Reading the interface of a Bet v I family protein with a minibinder

The surface covered by the binder was a patchwork of helix, loops and a little strand, where nonpolar side chains lay beside acidic ones and exposed backbone. It belonged to a Bet v I/Major latex protein domain-containing protein from Flavobacterium. Every structure and binding outcome described here was predicted by computation, and none was measured.

Target sequence: MRKIVLLLFIATITSCKTKEKSMKEIQSKVTTTNIVAVKTSEVWKKLVAFGGTDKFVPDLIERVSVKGNSVGAVRTIYLKGGGEIVEELTEIDSKNHKMEFIILSTPMPITNYTGIFEISKAAENSCEVTFTSKYKTYSENEKEMESVIKGFQETFISNLDK

Starting sequence of the 91-residue binder: GMTPEERRERRRLKRERRRLFRRAYRLAKKLEKAGGKSGIAKNLMKVAYSAKEKYDNEDDDDDETNADIARQVRFARFVANALRALLEAAA

Here is the predicted structure of the unmutated complex.
Amino acid sequence: MRKIVLLLFIATITSCKTKEKSMKEIQSKVTTTNIVAVKTSEVWKKLVAFGGTDKFVPDLIERVSVKGNSVGAVRTIYLKGGGEIVEELTEIDSKNHKMEFIILSTPMPITNYTGIFEISKAAENSCEVTFTSKYKTYSENEKEMESVIKGFQETFISNLDK
Amino acid sequence: GMTPEERRERRRLKRERRRLFRRAYRLAKKLEKAGGKSGIAKNLMKVAYSAKEKYDNEDDDDDETNADIARQVRFARFVANALRALLEAAA
């Protein structure tokens, strides 16, 4: 009697395990670098203010609100199709013009997102801006997420003069 | 195995995923015809085309969990909504 019950229990557990496999999680990194026809100090001011995303990606972003300033500031990006992305400014290095932020909440199938902006090669009326995104996603989304993130980065940088 | 409730939810999620990616595909075709040119527009159209091909004729993949499918439903909704916004901006 006890042995028959244990055998049934073991078989049930084994059957459940075969149905609970999850998709593989992978680490991704996407980087875009481009020239902005605006001097370093003006680009830096825009990035550290943590707002203006509706001007940088106007076709997708309806508005942005920012709570706080400097490290610890949180922005909420309201998407034109509905939904929102919530992000926190986590590091500012004004000497090297490097800023980092994370995503707290997003409708995209990504986790552990870090965004990094760096400004280099300053000239009188231009600078080079690098936008790096590091995140985890699932293998089924890898290529699609790289495409979405790359397109977002390219559009964002191209509009930093606005 | 899955409970009857979990099997019903799986079927619902798969139907919704397919519906949303078909919607994204139709929006992407309209955006392409309207001359959508930005880098993000091109990349989102590519995502919609690839996803429709992947999920139109999907076999039941025993490796997918309901949580996996639900993530794809959220992603499909995001893609469709983004393509609609891009199409409206192109008008």

The binder met the target with its second and third helices and the loop between them. On the second helix, I40 lay against target L60, G151 and F152, while N43 and V47 rested on target S147 and E144. On the third, Q72 hydrogen-bonded to target E140 and N141, F75 covered target P109, E144 and M145, and F78 leaned on target L79, P107 and M108. A script chose the replacements, and each design was built from the best design so far and compared with it.

The first design, D68V, left computed binding about where it was. Near the start of the binder's third helix, the aspartate had hydrogen-bonded to target S22 and the backbone of M23. Valine cannot make such bonds and settled against target Y138 instead. Either the polar contacts were worth little or the new packing made up for them. The replacement was not kept.

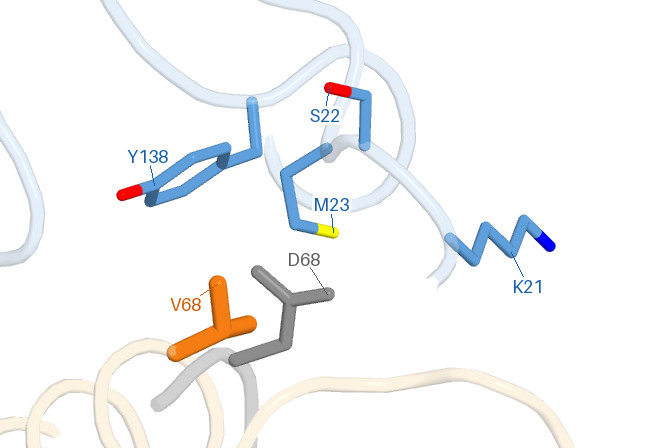
D68V near target K21, S22, M23 and Y138, with the old side chain in gray, the new one in orange and target residues in blue. In every panel, a dashed line is a polar contact in that particular model; the discussion ignores those that don't recur across predictions.

With L44A/F75I, the binder was far less likely to bind, by the model. L44, on the second helix, had only grazed target V148, whereas F75 had been seated on target P109, E144 and M145. No reliable bound arrangement emerged, so there were no new contacts to inspect. Isoleucine branches close to the backbone and may have fitted poorly, or alanine may have removed support within the binder. The two effects could not be separated, and both replacements were dropped.

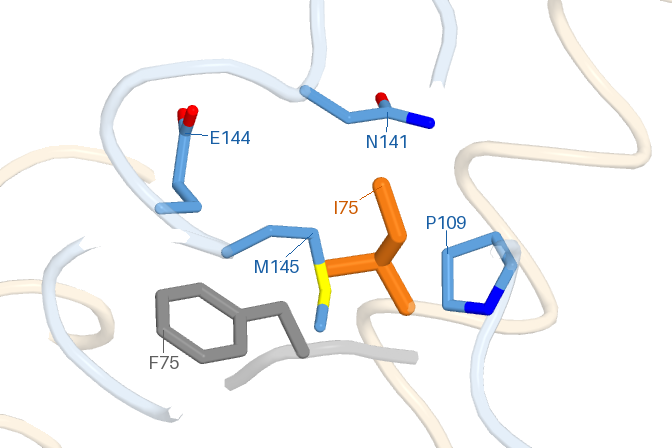
F75I with target P109, N141, E144 and M145.

R71S was computed to be roughly neutral. The arginine, on the third helix, had rested against target Y138. Serine preserved that contact and added a hydrogen bond to target N141, while neighboring binder Q72 lost its own bond to N141. A long, positive side chain seemed dispensable here, though the arginine stayed.

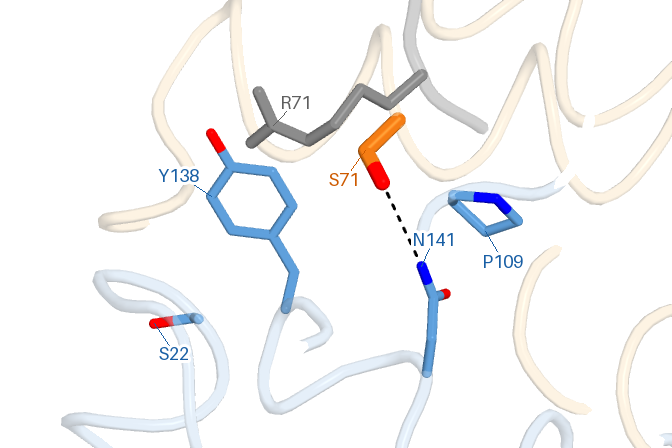
R71S with target S22, P109, Y138 and N141.

Computed binding also held steady with Y55D. This tyrosine on the second helix had merely brushed target E140, and the aspartate made no lasting contact. The position was probably too peripheral for the added negative charge to matter, and the design was set aside.

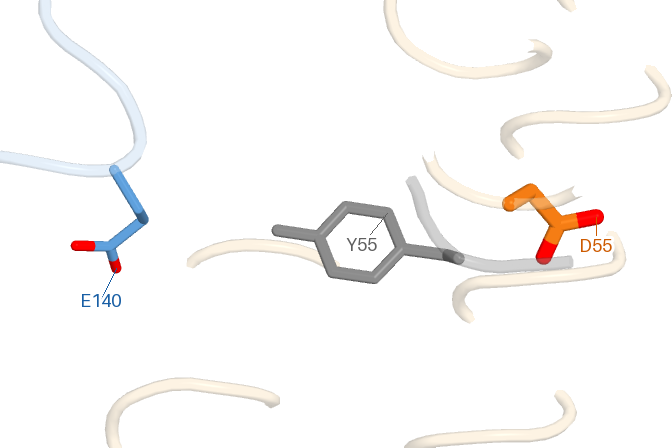
Y55D beside target E140.

Q72H sent computed binding down. Glutamine had hydrogen-bonded to both E140 and N141 of the target, but histidine reached only N141. Its ring is less flexible and usually uncharged, which plausibly made it a poorer partner for the acidic side chains nearby. The starting sequence remained the best design so far.

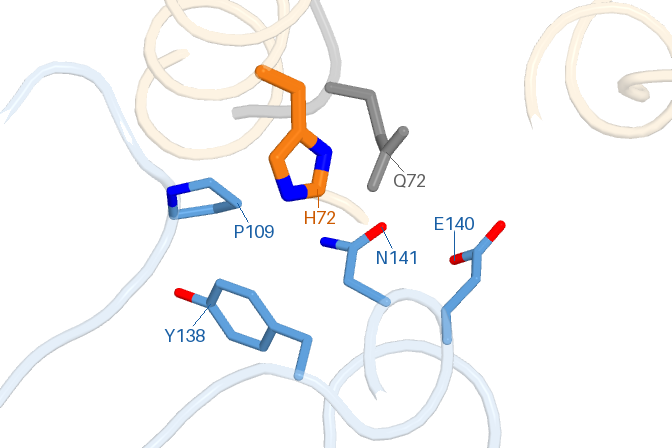
Q72H with target P109, Y138, E140 and N141.

The pair I40L/Q72R was computed to be favorable. Leucine at binder position 40 kept the contacts with target L60 and G151, though not F152 in this prediction. Arginine at 72 retained the hydrogen bond to target N141 and formed a salt bridge with E144, as suits a long, positive side chain beside a glutamate. Binder R74 also gained hydrogen bonds to the backbone of target T106, P107 and M108. The salt bridge was an attractive explanation, but neither replacement was tested alone, so the credit belonged to the pair. Both were carried forward in the new best design so far.

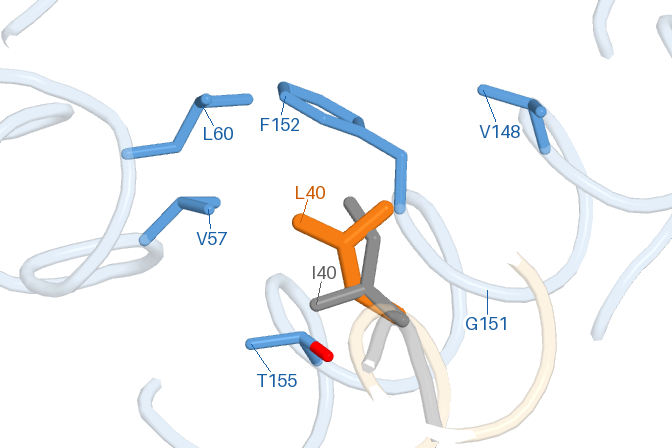
I40L with target V57, L60, V148, G151, F152 and T155.

Computed binding went up with F75L. In the preceding design, the phenylalanine had touched target P109, N141, E144, M145 and V148, and leucine held all of these except V148. Elsewhere, binder N43 came against target G151, R71 made a hydrogen bond through its backbone to target N141, and L86 regained contact with target L60. A smaller nonpolar side chain may have let the helices settle more comfortably. Size alone was not a sufficient guide, since isoleucine had been part of an unfavorable pair, and leucine's branching farther from the backbone may have mattered. This became the best design so far, carrying I40L/Q72R/F75L.

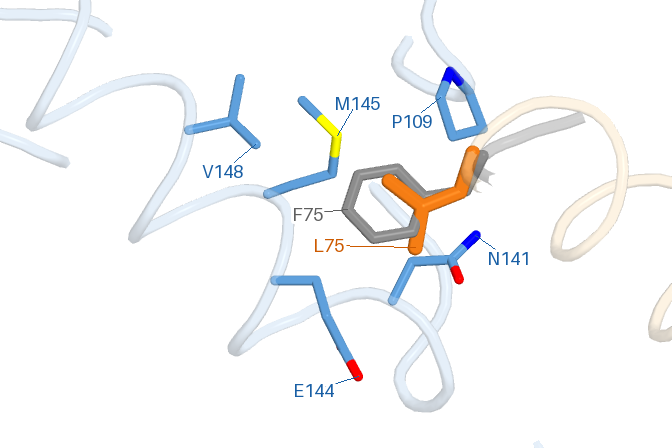
F75L with target P109, N141, E144, M145 and V148.

By the model, D63E made the binder no more or less likely to bind. The aspartate, in the binder's connecting loop, had lain against target K19, while the longer glutamate only skimmed K21. Giving up that contact at no evident cost suggested that it contributed little. The replacement was not adopted.

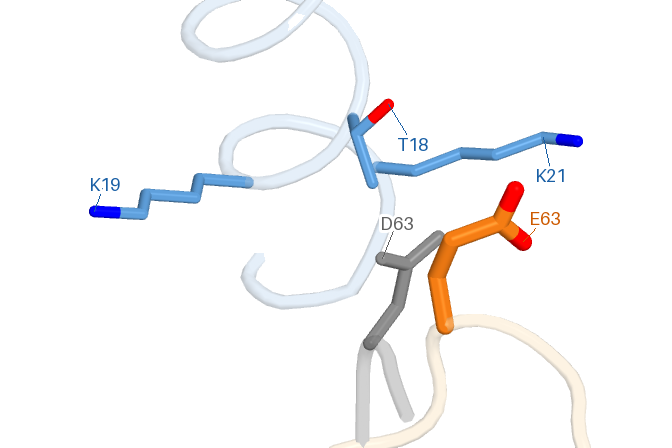
D63E near target T18, K19 and K21.

G1D, at the binder's amino terminus, made no appreciable difference to computed binding. Neither glycine nor aspartate had a steady contact with the target. A distant hydrogen bond from binder R84 to the backbone of target G81 disappeared without apparent penalty. Glycine was retained.

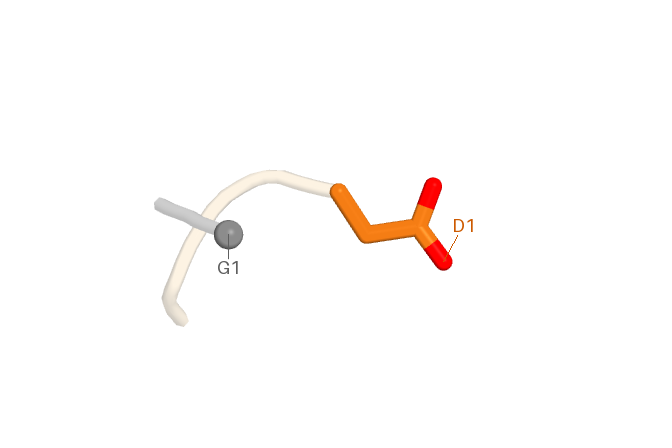
G1D, with no target residue close enough to be drawn.

The next design, E88D, was computed to be neutral as well. It shortened an acidic side chain near the end of the third helix, where neither version engaged the target. The bond from binder R84 to target G81 was again absent, hinting that it was marginal. The best design so far was unchanged.

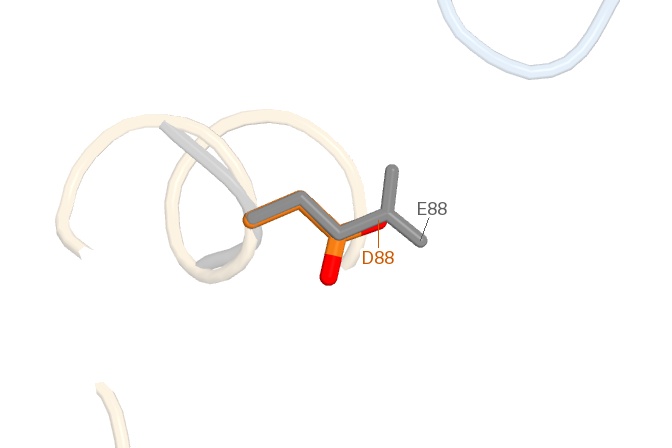
E88D, with no target residue near enough to show.

Combining D63E/I69V left the binder about as likely to bind, by the model. Position 63 lost its contact with target K19, and position 69 on the third helix stayed clear of the target as either isoleucine or valine. These conservative replacements gave the target nothing new, and neither was kept.

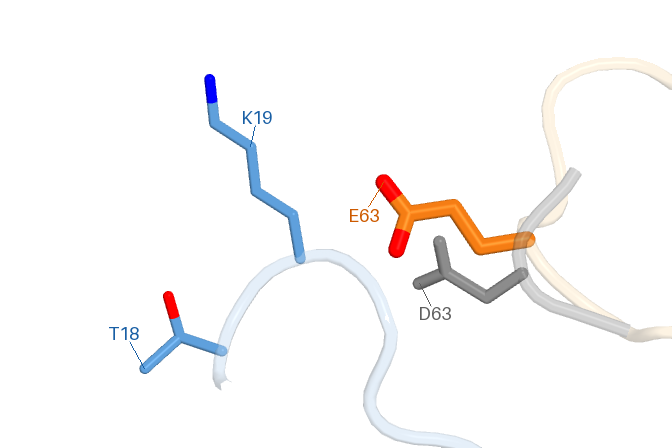
D63E near target T18 and K19.

With L40N, computed binding scarcely moved. Leucine had nestled against target L60, G151 and F152, with its backbone hydrogen-bonded to G151 and T155. Asparagine preserved those backbone bonds and the L60 contact, and added hydrogen bonds to target D59, T155 and the backbone of F152. This site offered both nonpolar surface and polar partners, so new hydrogen bonds may have compensated for lost hydrophobic packing. Leucine stayed in place.

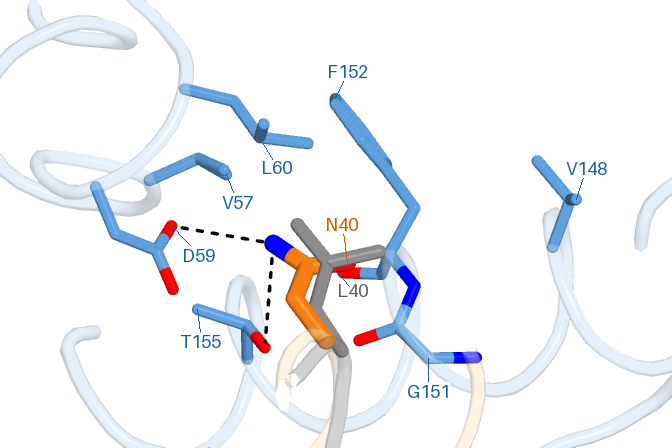
L40N with target V57, D59, L60, V148, G151, F152 and T155.

T65P/A85L was computed to be unfavorable. Binder loop position 65 had no steady target contact before or after. On the third helix, leucine at 85 kept alanine's contact with target K80 and extended to L60, but binder N81 and R84 lost their hold on target G81. Binder D68 also shifted from target M23 toward E140, a like charge. Proline restricts the backbone and could have disturbed the loop, although this design alone could not assign the loss. Both replacements were discarded.

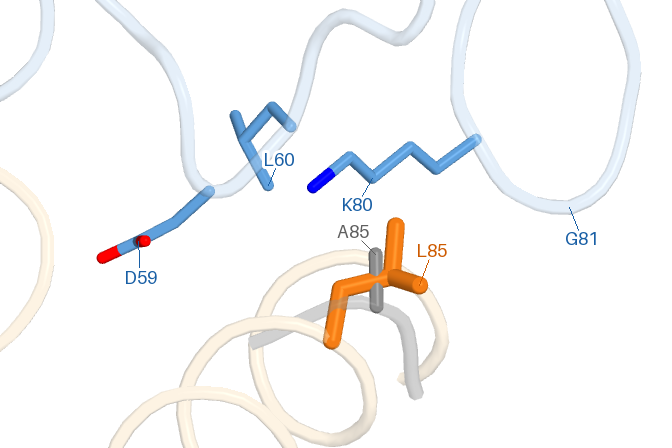
A85L with target D59, L60, K80 and G81.

For A51L/A85L, computed binding was essentially unchanged. Leucine at 51 gave the second helix a contact with target E144 that alanine had lacked. Leucine at 85 again reached target L60 and K80, and the G81 contacts again vanished. That pointed toward proline as the source of the previous loss, though A51L might instead have offset a cost of A85L. The extra bulk brought no net predicted gain and was not carried forward.

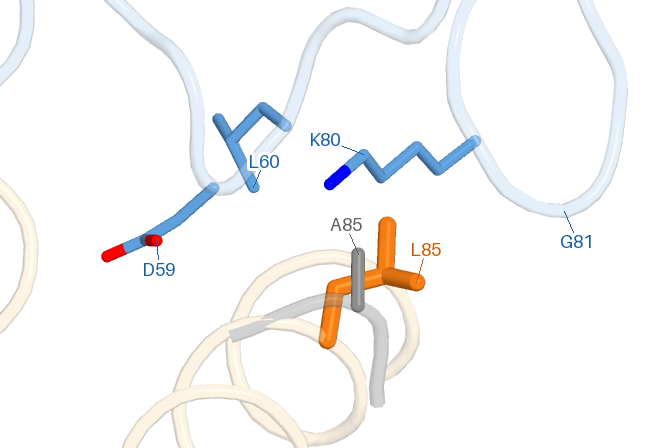
A85L, here in the design with A51L, beside target D59, L60, K80 and G81.

G1D/D63E was computed to be neither favorable nor unfavorable, matching each replacement alone. The binder's terminus still made no steady contact, and glutamate 63 traded aspartate's packing against target K19 for glancing contacts with T18, K19 and S22. The pair was set aside.

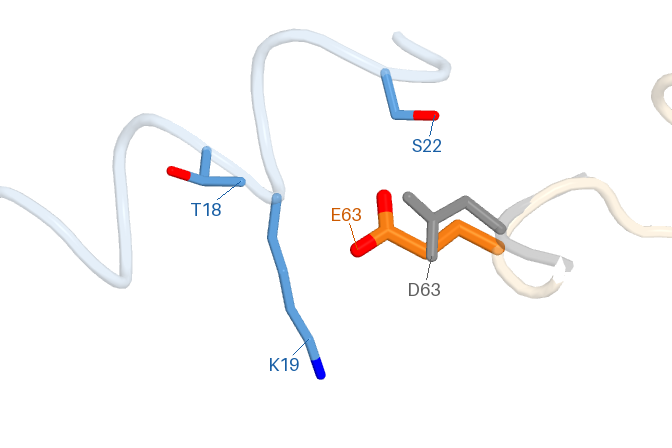
D63E near target T18, K19 and S22.

G39K left computed binding level. Glycine, on the second helix, had just skirted target G151, E154 and T155. Lysine lay along E154 and formed a salt bridge with it, while binder N43 lost contact with target G151. A salt bridge at the edge of an interface competes with water and restrains a flexible side chain, which may explain why this one earned nothing. Glycine remained.

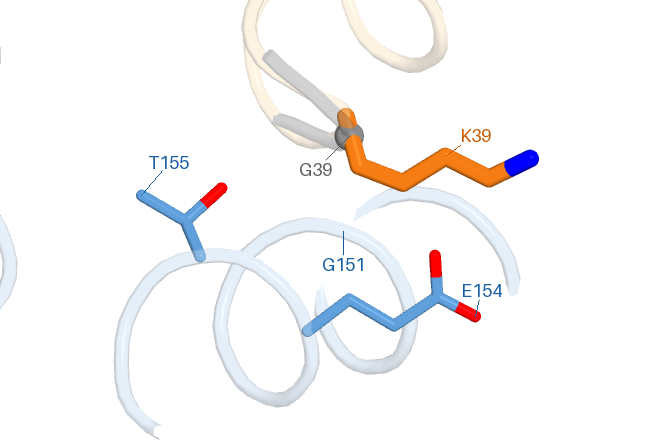
G39K with target G151, E154 and T155.

The binder's chance of binding, by the model, stayed much the same with D63N/A85Q. Uncharged asparagine in the loop gave up target K19 and only brushed T18. Glutamine at 85 rested on target K80 as alanine had, and the contacts with target G81 were lost, as they had been with leucine. Both positions appeared tolerant, and neither replacement was kept.

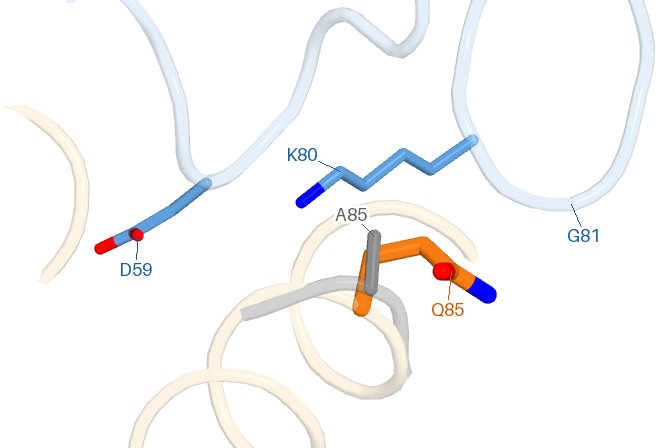
A85Q with target D59, K80 and G81.

The best design overall carried I40L/Q72R/F75L. It was far more likely to bind than the start, by the model, and its interface was predicted with confidence.

Final binder sequence: GMTPEERRERRRLKRERRRLFRRAYRLAKKLEKAGGKSGLAKNLMKVAYSAKEKYDNEDDDDDETNADIARRVRLARFVANALRALLEAAA

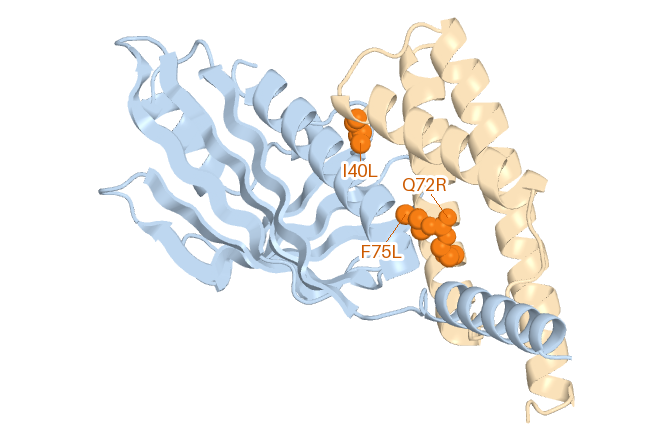
The whole final complex, with the target in pale blue, the binder in pale orange and the side chains that differ from the start as orange spheres.

For this target, the predictions favored a third helix with leucine at binder position 75, set against target P109, N141, E144 and M145. Beside it, they favored a long hydrogen-bond donor at 72 that could reach the acidic patch of target E140 and E144, with arginine succeeding in company with I40L. Binder R74 bonded to the backbone of the target's T106 to M108 loop and F78 covered P107 and M108, though neither was varied. On the second helix, position 40 accepted either leucine's packing or asparagine's hydrogen bonds near target L60 and G151.

The predictions argued against histidine at 72 and the pairs L44A/F75I and T65P/A85L. They offered little reward for the replacements tried at binder positions 1, 39, 55, 63, 68, 69, 71 and 88, or for added bulk at 51 and 85. They favored matching shape and charge around positions 72 and 75 over collecting contacts at the rim.